# A nanobody against Yarrowia lipolytica YALI0C02893p

The target was YALI0C02893p from Yarrowia lipolytica.

Target sequence: MLVTTSCGKFQLELYDQDNQAAVLEFESLVDLNQISEKPISKSDKYLGVSVSKSSPPAVDSLKITGAGIVAFLDKQLIISVAPIPELTNASIFGRVSQGLAVVEALIDSSDPVIYSIEADSEGTY

Starting nanobody, numbered sequentially along the chain: QVQLQESGGGLVQAGGSLRLSCAVSGSILSLDRMDWYRQAPGKQRELVASLTSGGRTKYADSVKGRFTITRDNAKNTVYLQMNSLKPEDTAVYYCHAIQAAYFVVPPAKEYWGQGTQVTVSS

A model of the two together, with the target as the first chain:
């Protein structure tokens, strides 16, 4: 999945086999335009986007051990920019595969915006 | 580097149709999102329609079902088809585009057209 933002583009890899429920929820939110242009919350450890649905269950084998981990937490879609070992209830379903610096820049930006989220380009949409 | 030029505005009777065009200088394929905004006198500029490079569309509730955004890559042009026009649709319509870099951190570039007047008489 390719994410276009006010600070550049970054790429997501989704964990279809490890957390299919969260991947399906994320794809539904994308299809319903429920992520783009939504308010972005920021912390020193993650970037968050409020979502209207309850978070899917956490997967016990997955932990936020570093930056670029993508999860649902407490009606938010989050992307880590640091390890968050204390979080045990996040539903991890993906990672930033390229462009983590863009996510870090969104945290530092005064007016961060997500403009679009789309499947990787093949020139047909 | 990219320039946007609107055309097709004018005076039209309520219930009529109009098609706006936005000619892109440079490559339309380099743009990640193309939009139509409008601004009526004394009001804030509002998003009317949006089209992503992947073909995903979004419309303001006030125009949904009446307006259609499309693009023609061969003609390097984006269109707004406006049907069932109402006096409330009277505004200056602006073409807008977003261009962002892959995996590096410059701010996304925004491009604006000069605007075209649409006036809907009752």

Every structure and effect described here was computed from a prediction of the interface, and none was measured.

## CDR3 and the target segment around Lys9

The first design carried A101V and V104S, and its predicted interface was far worse than that of the starting nanobody, which served as the template. In CDR3, Ala101 had formed a backbone hydrogen bond with target Lys9, while Val104 had grazed target Cys7, Gly8 and Val102. The mutant could not be placed reliably. A branched valine may have strained the backbone pairing, or serine may have removed useful hydrophobic surface.

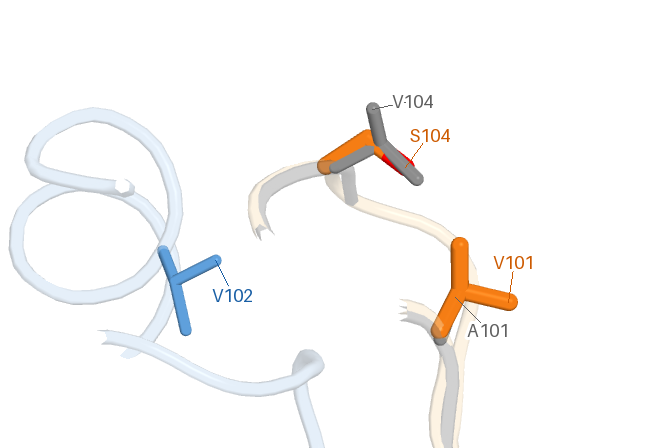
A101V and V104S near target Val102, with old side chains in gray, new ones in orange and target residues in blue. The close-ups each come from a single predicted structure, whose polar contacts are dashed; only those that persist from model to model count as bonds in the text.

With P106L and K109P, the binder's affinity was expected to fall steeply. Pro106 had lain lightly against target Ser6, Cys7 and Gly8, and Lys109 had made no lasting contact. No dependable binding mode emerged. Because proline restricts the backbone, removing one and adding another could have reshaped CDR3.

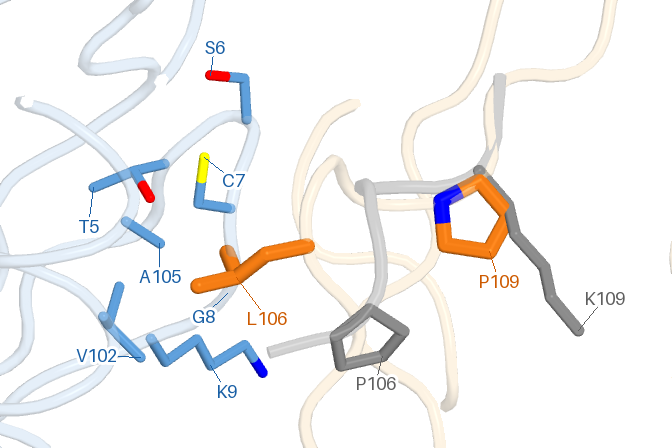
P106L and K109P overlaid on the template's pose, beside target Thr5 to Lys9, Val102 and Ala105.

In the design with A101E and P107S, predicted recognition of the target was poorer than in the template. The mutations put a charge on the residue whose backbone had paired with target Lys9 and replaced a proline that had brushed target Ser6. The binder's placement became uncertain, so there was no evidence that the glutamate could exploit the nearby lysine.

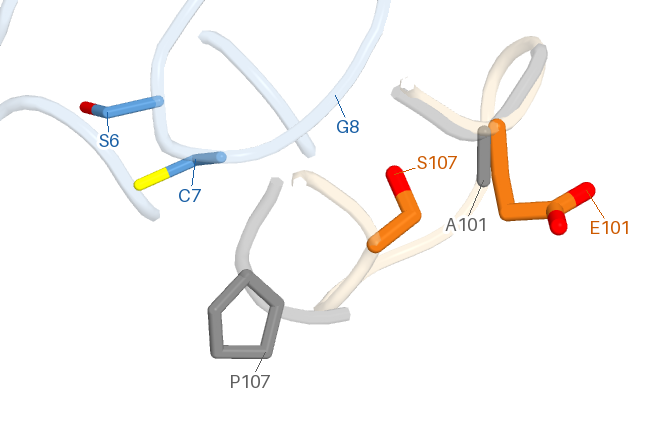
A101E and P107S with target Ser6, Cys7 and Gly8.

Bearing F103Y and V105I, the binder was predicted to bind much less strongly. Phe103 had nestled among target Leu2, Lys9, Phe10, Gln11, Gln98 and Gly99, with a backbone hydrogen bond to Lys9. Val105 had rested on the target's helical Ala101, Val102 and Ala105. Adding just a hydroxyl and a methylene left no convincing complex, suggesting that at least one site had little room to spare.

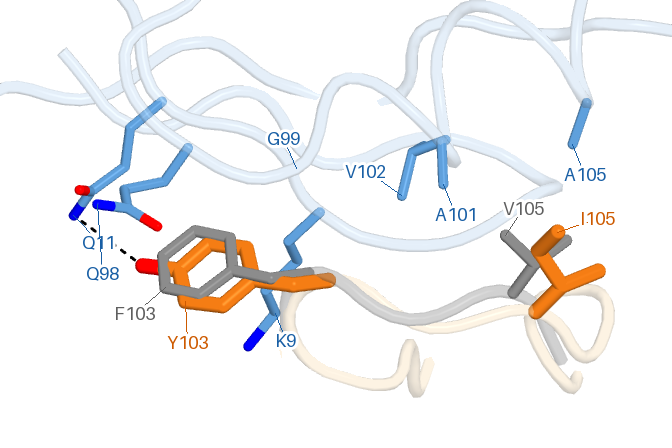
F103Y and V105I among target Lys9, Gln11, Gln98, Gly99, Ala101, Val102 and Ala105.

## CDR2 and the periphery

For R56Y with T57I, computed binding was far lower. In CDR2, Arg56 had formed a salt bridge with target Asp31 and had both leaned on target Val30 and hydrogen-bonded to its backbone. Thr57 had only skimmed target Asn33. The new geometry was unresolved, but tyrosine cannot supply arginine's positive charge, which may account for part of the loss.

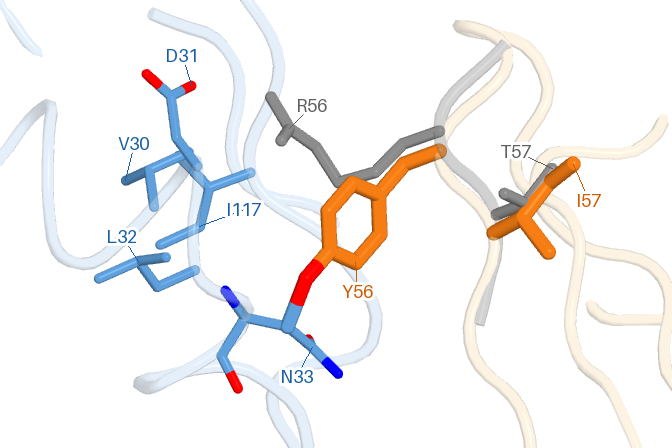
R56Y and T57I with target Val30 to Asn33 and Ile117.

The design with L29S and K109Q came out ahead of the template in the prediction and replaced it. Neither position, in CDR1 and CDR3 respectively, held a steady contact with the target before or after, so the contacts did not explain the gain.

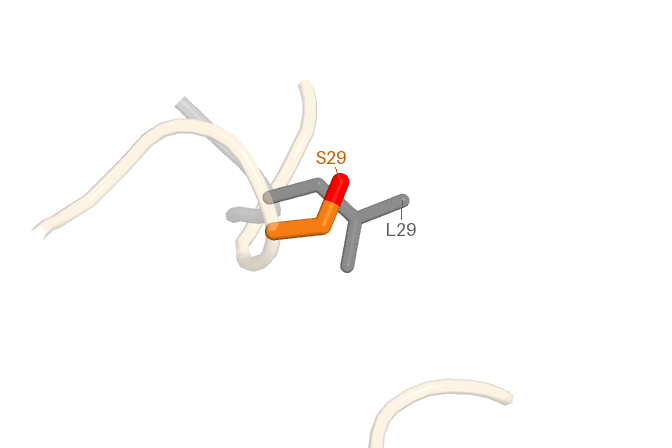
L29S, with no target residue near enough to be drawn.

## The CDR3 backbone and its neighboring loops

The modelled interface for Y102A with P106E was better than the template's, and both mutations were carried forward. Tyr102 had lain against target Leu2 and Lys9, whereas alanine scarcely reached Lys9. Glu106 turned proline's glancing contact into backbone hydrogen bonds with target Cys7 and Gly8. Unlike proline, glutamate has a backbone NH to donate, which may have mattered more than its charge, although the two mutations were not tested separately.

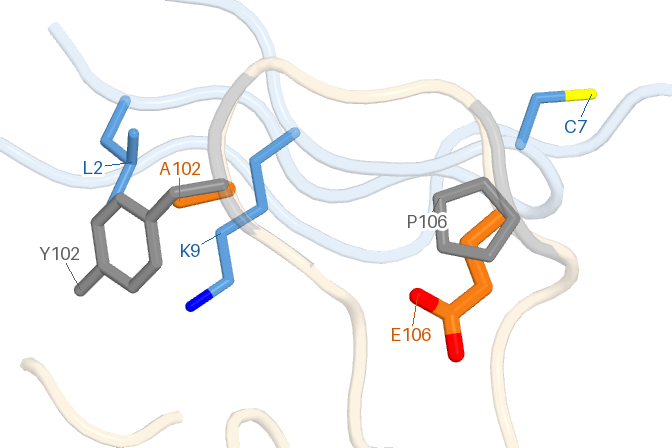
P106E and Y102A with target Leu2, Cys7 and Lys9.

When the binder carried R33T and F103L, its predicted affinity dropped sharply. Arg33 in CDR1 had made a salt bridge with target Glu37 and a hydrogen bond to the backbone of target Tyr115. Threonine lacks that charge and reach, and leucine lacks the flat ring that Phe103 had set against target Leu2 and Phe10. Either loss could explain why no reliable complex was found.

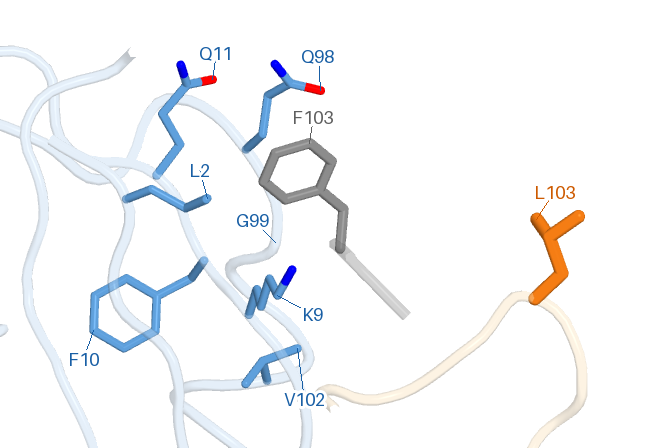
F103L overlaid on the template's pose, among target Leu2, Lys9 to Gln11, Gln98, Gly99 and Val102.

With G55N and A100V, recognition was modelled as poorer than in the template. Asn55 in CDR2 lost glycine's faint contact with target Glu118. Val100 in CDR3 kept alanine's packing against target Gly8 and Lys9 and also reached Thr4. The extra contact brought no net benefit, perhaps because valine crowded the site or because CDR2 needed glycine's flexibility.

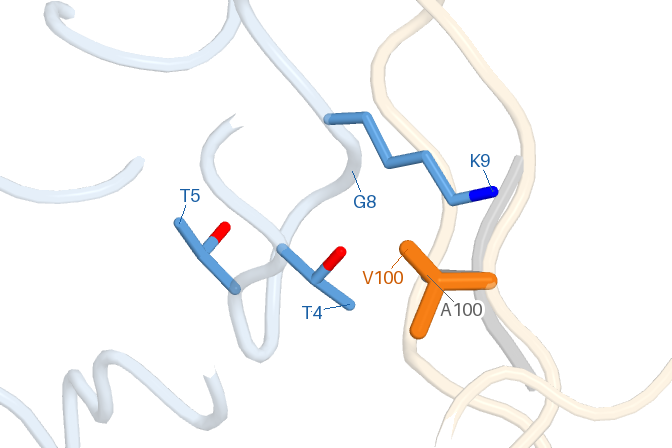
A100V beside target Thr4, Thr5, Gly8 and Lys9.

## The surface around target Tyr115 and Ser6

Carrying K58N and E110H, the binder was predicted to bind more strongly, and it became the template. Residue 58 rested on target Asn33 both before and after. Glu110 in CDR3 had hardly met target Tyr115, but histidine packed against it and formed a hydrogen bond, as suits a polar aromatic ring beside a phenol. Binder Arg56 also gained a salt bridge with target Glu118. The histidine offered a plausible explanation, though it was not tested alone.

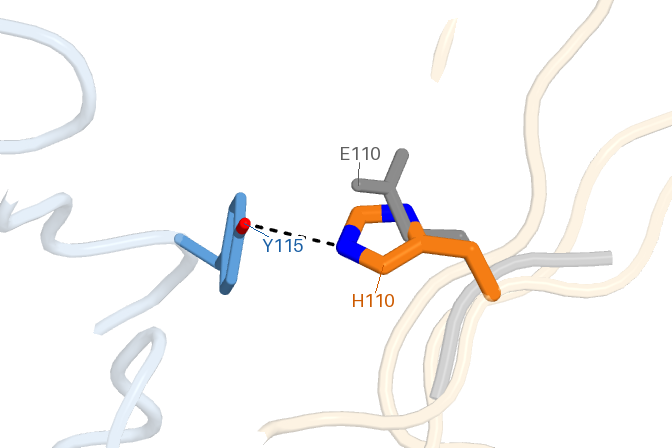
E110H beside target Tyr115.

For P107N with A108G, predicted binding was lower. Residue 107 remained in marginal contact with target Ser6. Gly108 kept alanine's backbone hydrogen bond to that serine but lost its packing, and binder Arg56 lost its bridge to target Glu118. Replacing both proline and alanine with more flexible residues may have loosened this end of CDR3.

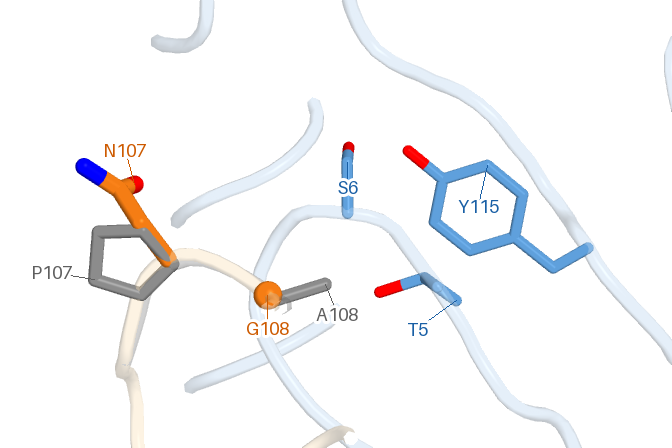
A108G and P107N with target Thr5, Ser6 and Tyr115.

The design with A100M and A108S was expected to finish far behind the template. Met100 extended beyond target Gly8 and Lys9 to Thr4, Thr5 and Tyr115, while Ser108 lost the backbone bond to target Ser6. Binder Glu106 lost its bond to target Gly8, and binder Arg56 its bridge to target Glu118, although binder Gly54 gained a backbone hydrogen bond to that glutamate. The bulky methionine may have pushed CDR3 away from its backbone partners.

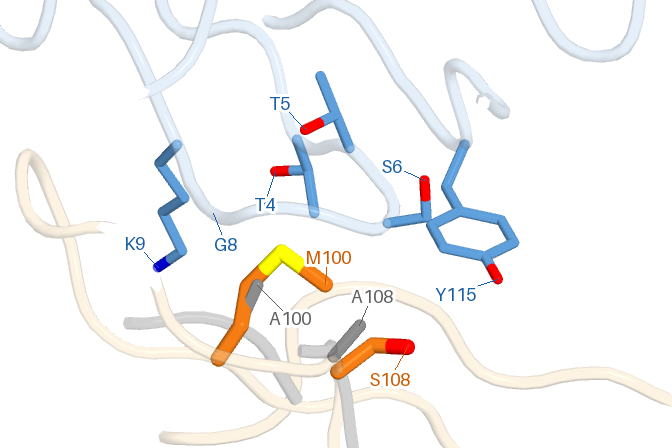
A100M and A108S among target Thr4 to Ser6, Gly8, Lys9 and Tyr115.

## Side chains facing the target's strands

The computed interface for D32P with F103P was far worse than the template's. Asp32 in CDR1 had packed against target Thr4 and formed a salt bridge with target Lys9, whose backbone had paired with binder Phe103. The prolines removed a charge, an aromatic ring and two backbone NH groups. With no trustworthy model of the complex, these possible causes could not be told apart.

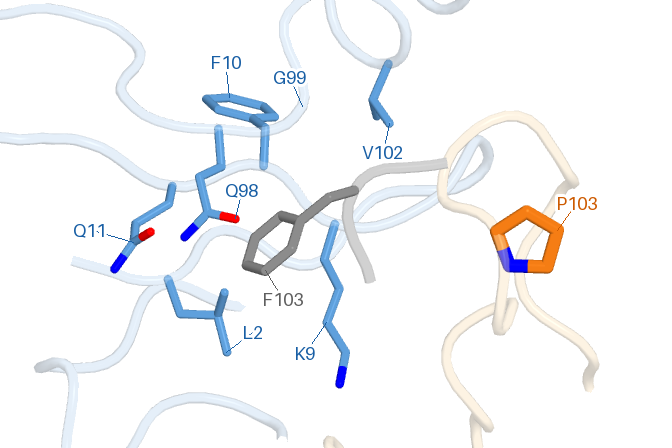
F103P overlaid on the template's pose, with target Leu2, Lys9 to Gln11, Gln98, Gly99 and Val102.

With I98L and A108L in CDR3, affinity was predicted to fall greatly. Leu98 still lay against target Tyr115, and Leu108 kept alanine's contacts with target Ser6 while also reaching that tyrosine. However, binder His110 lost both its packing and its hydrogen bond there, and binder Glu106 lost its bond to target Gly8. Leu108 may have taken space that the histidine needed.

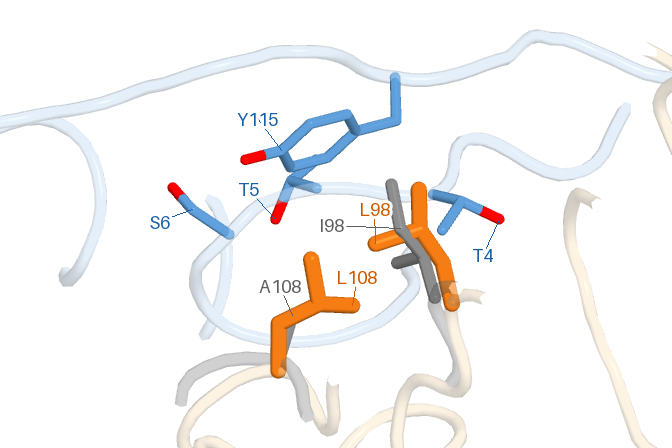
A108L and I98L with target Thr4, Thr5, Ser6 and Tyr115.

In the design with R56N and F103K, predicted recognition was much poorer. Asn56 gave up arginine's packing on target Val30 and its salt bridges with Asp31 and Glu118, merely grazing target Ile117 and Glu118. Lys103 held none of phenylalanine's contacts, probably because a charged group is costly to bury. Binder Gly54 gained a hydrogen bond to target Glu118, while binder Glu106 lost one to target Gly8.

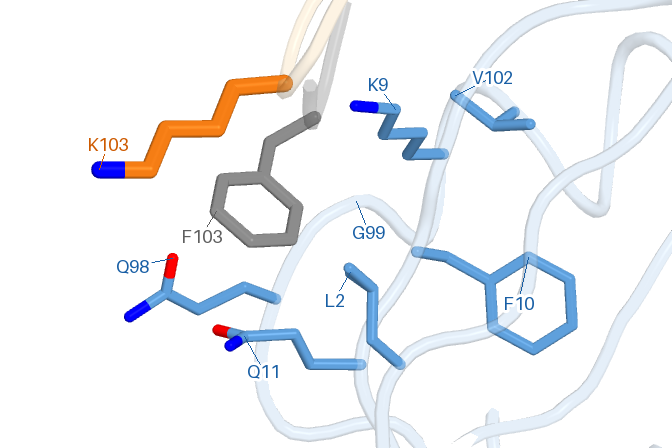
F103K with target Leu2, Lys9 to Gln11, Gln98, Gly99 and Val102.

## Polar contacts of CDR1 and CDR2

Bearing R33G and A102G, the binder was modelled as binding far less strongly. Gly33 lost arginine's links to target Glu37 and Tyr115. CDR2 was affected too, as Thr52 left target Ser116 and Arg56 lost its packing on target Val30 and its bridge to Glu118. New backbone hydrogen bonds, from binder Gly102 to target Lys9 and from binder Gly54 to target Glu118, did not compensate. Arg33 may therefore have helped to seat the neighboring loop.

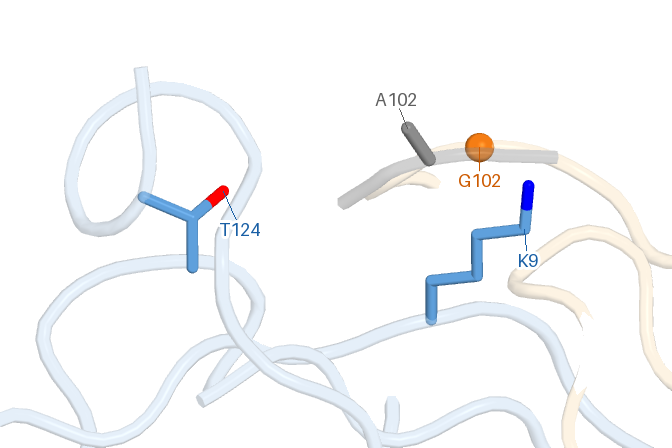
A102G with target Lys9 and Thr124.

For T57K with N58K, predicted binding held about steady, and the template was retained. Lys57 formed a backbone hydrogen bond to target Asn33, which threonine had only brushed, and the restored Lys58 packed against the same residue as asparagine had. This tolerance suggested that the earlier gain owed more to His110 than to Asn58, although the two lysines could have offset each other.

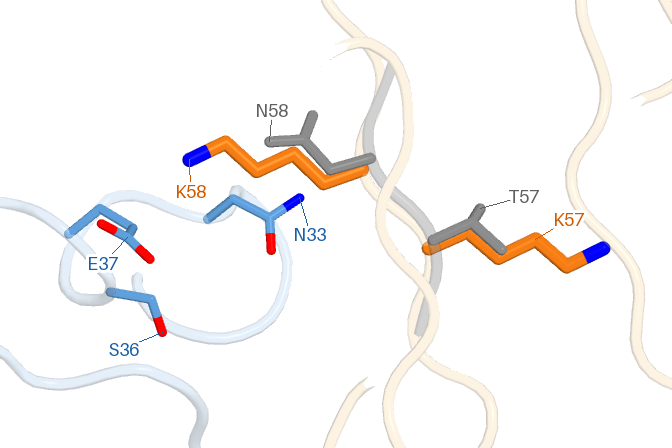
N58K and T57K beside target Asn33, Ser36 and Glu37.

The design with D32G and H110Y came out far behind the template in the prediction. Glycine removed the carboxylate that had paired with target Lys9, and tyrosine put a larger ring where histidine had bonded to target Tyr115. Either could have been responsible, as the complex was too uncertain to show new contacts.

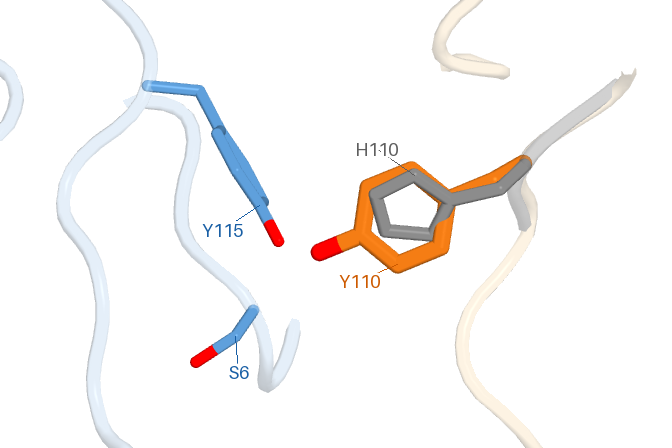
H110Y overlaid on the template's pose, with target Ser6 and Tyr115.

## The interface as a whole

The best design combined L29S, K58N, Y102A, P106E, K109Q and E110H. Its predicted binding was far better than that of the starting nanobody, and its interface was modelled with confidence.

Final sequence: QVQLQESGGGLVQAGGSLRLSCAVSGSISSLDRMDWYRQAPGKQRELVASLTSGGRTNYADSVKGRFTITRDNAKNTVYLQMNSLKPEDTAVYYCHAIQAAAFVVEPAQHYWGQGTQVTVSS

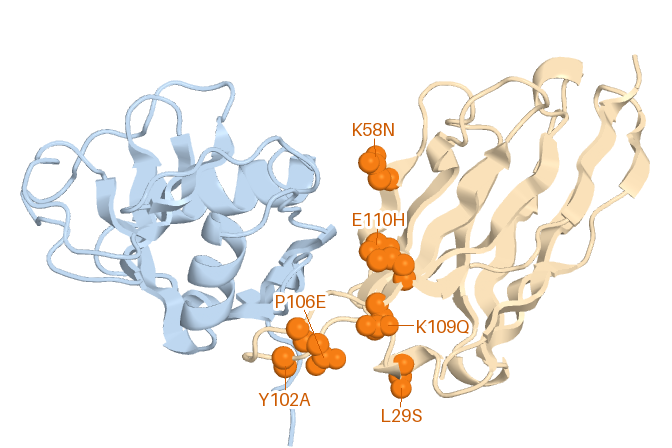
The final complex, with the target in pale blue, the binder in pale orange and the side chains that differ from the start as orange spheres.

The predictions favored a CDR3 that paired its backbone with target Ser6 to Lys9 through binder positions 101, 103, 106 and 108, with glutamate in place of proline at 106. Along this loop they favored phenylalanine at 103 against target Leu2, Phe10 and their neighbors, a compact valine at 105 against the target helix, and alanines at 100, 101 and 108. Binder Ile98 and His110 shared target Tyr115, one offering hydrophobic packing and the other a ring able to hydrogen-bond.

In CDR1 and CDR2, they favored complementary charges: binder Asp32 for target Lys9, binder Arg33 for target Glu37, and binder Arg56 for target Asp31 and Glu118. The small, polar Thr52 of the binder added a hydrogen bond to that last glutamate. Binder positions 57 and 58 appeared tolerant, and 102 did not need a large side chain.

The predictions disfavored designs that removed those charges, replaced Phe103, enlarged the three alanines, or introduced glycine or proline at contacting positions. Because the mutations came in pairs, each single-position preference remained an inference. Even so, added packing repeatedly failed to improve predicted binding when existing hydrogen bonds were lost along with it.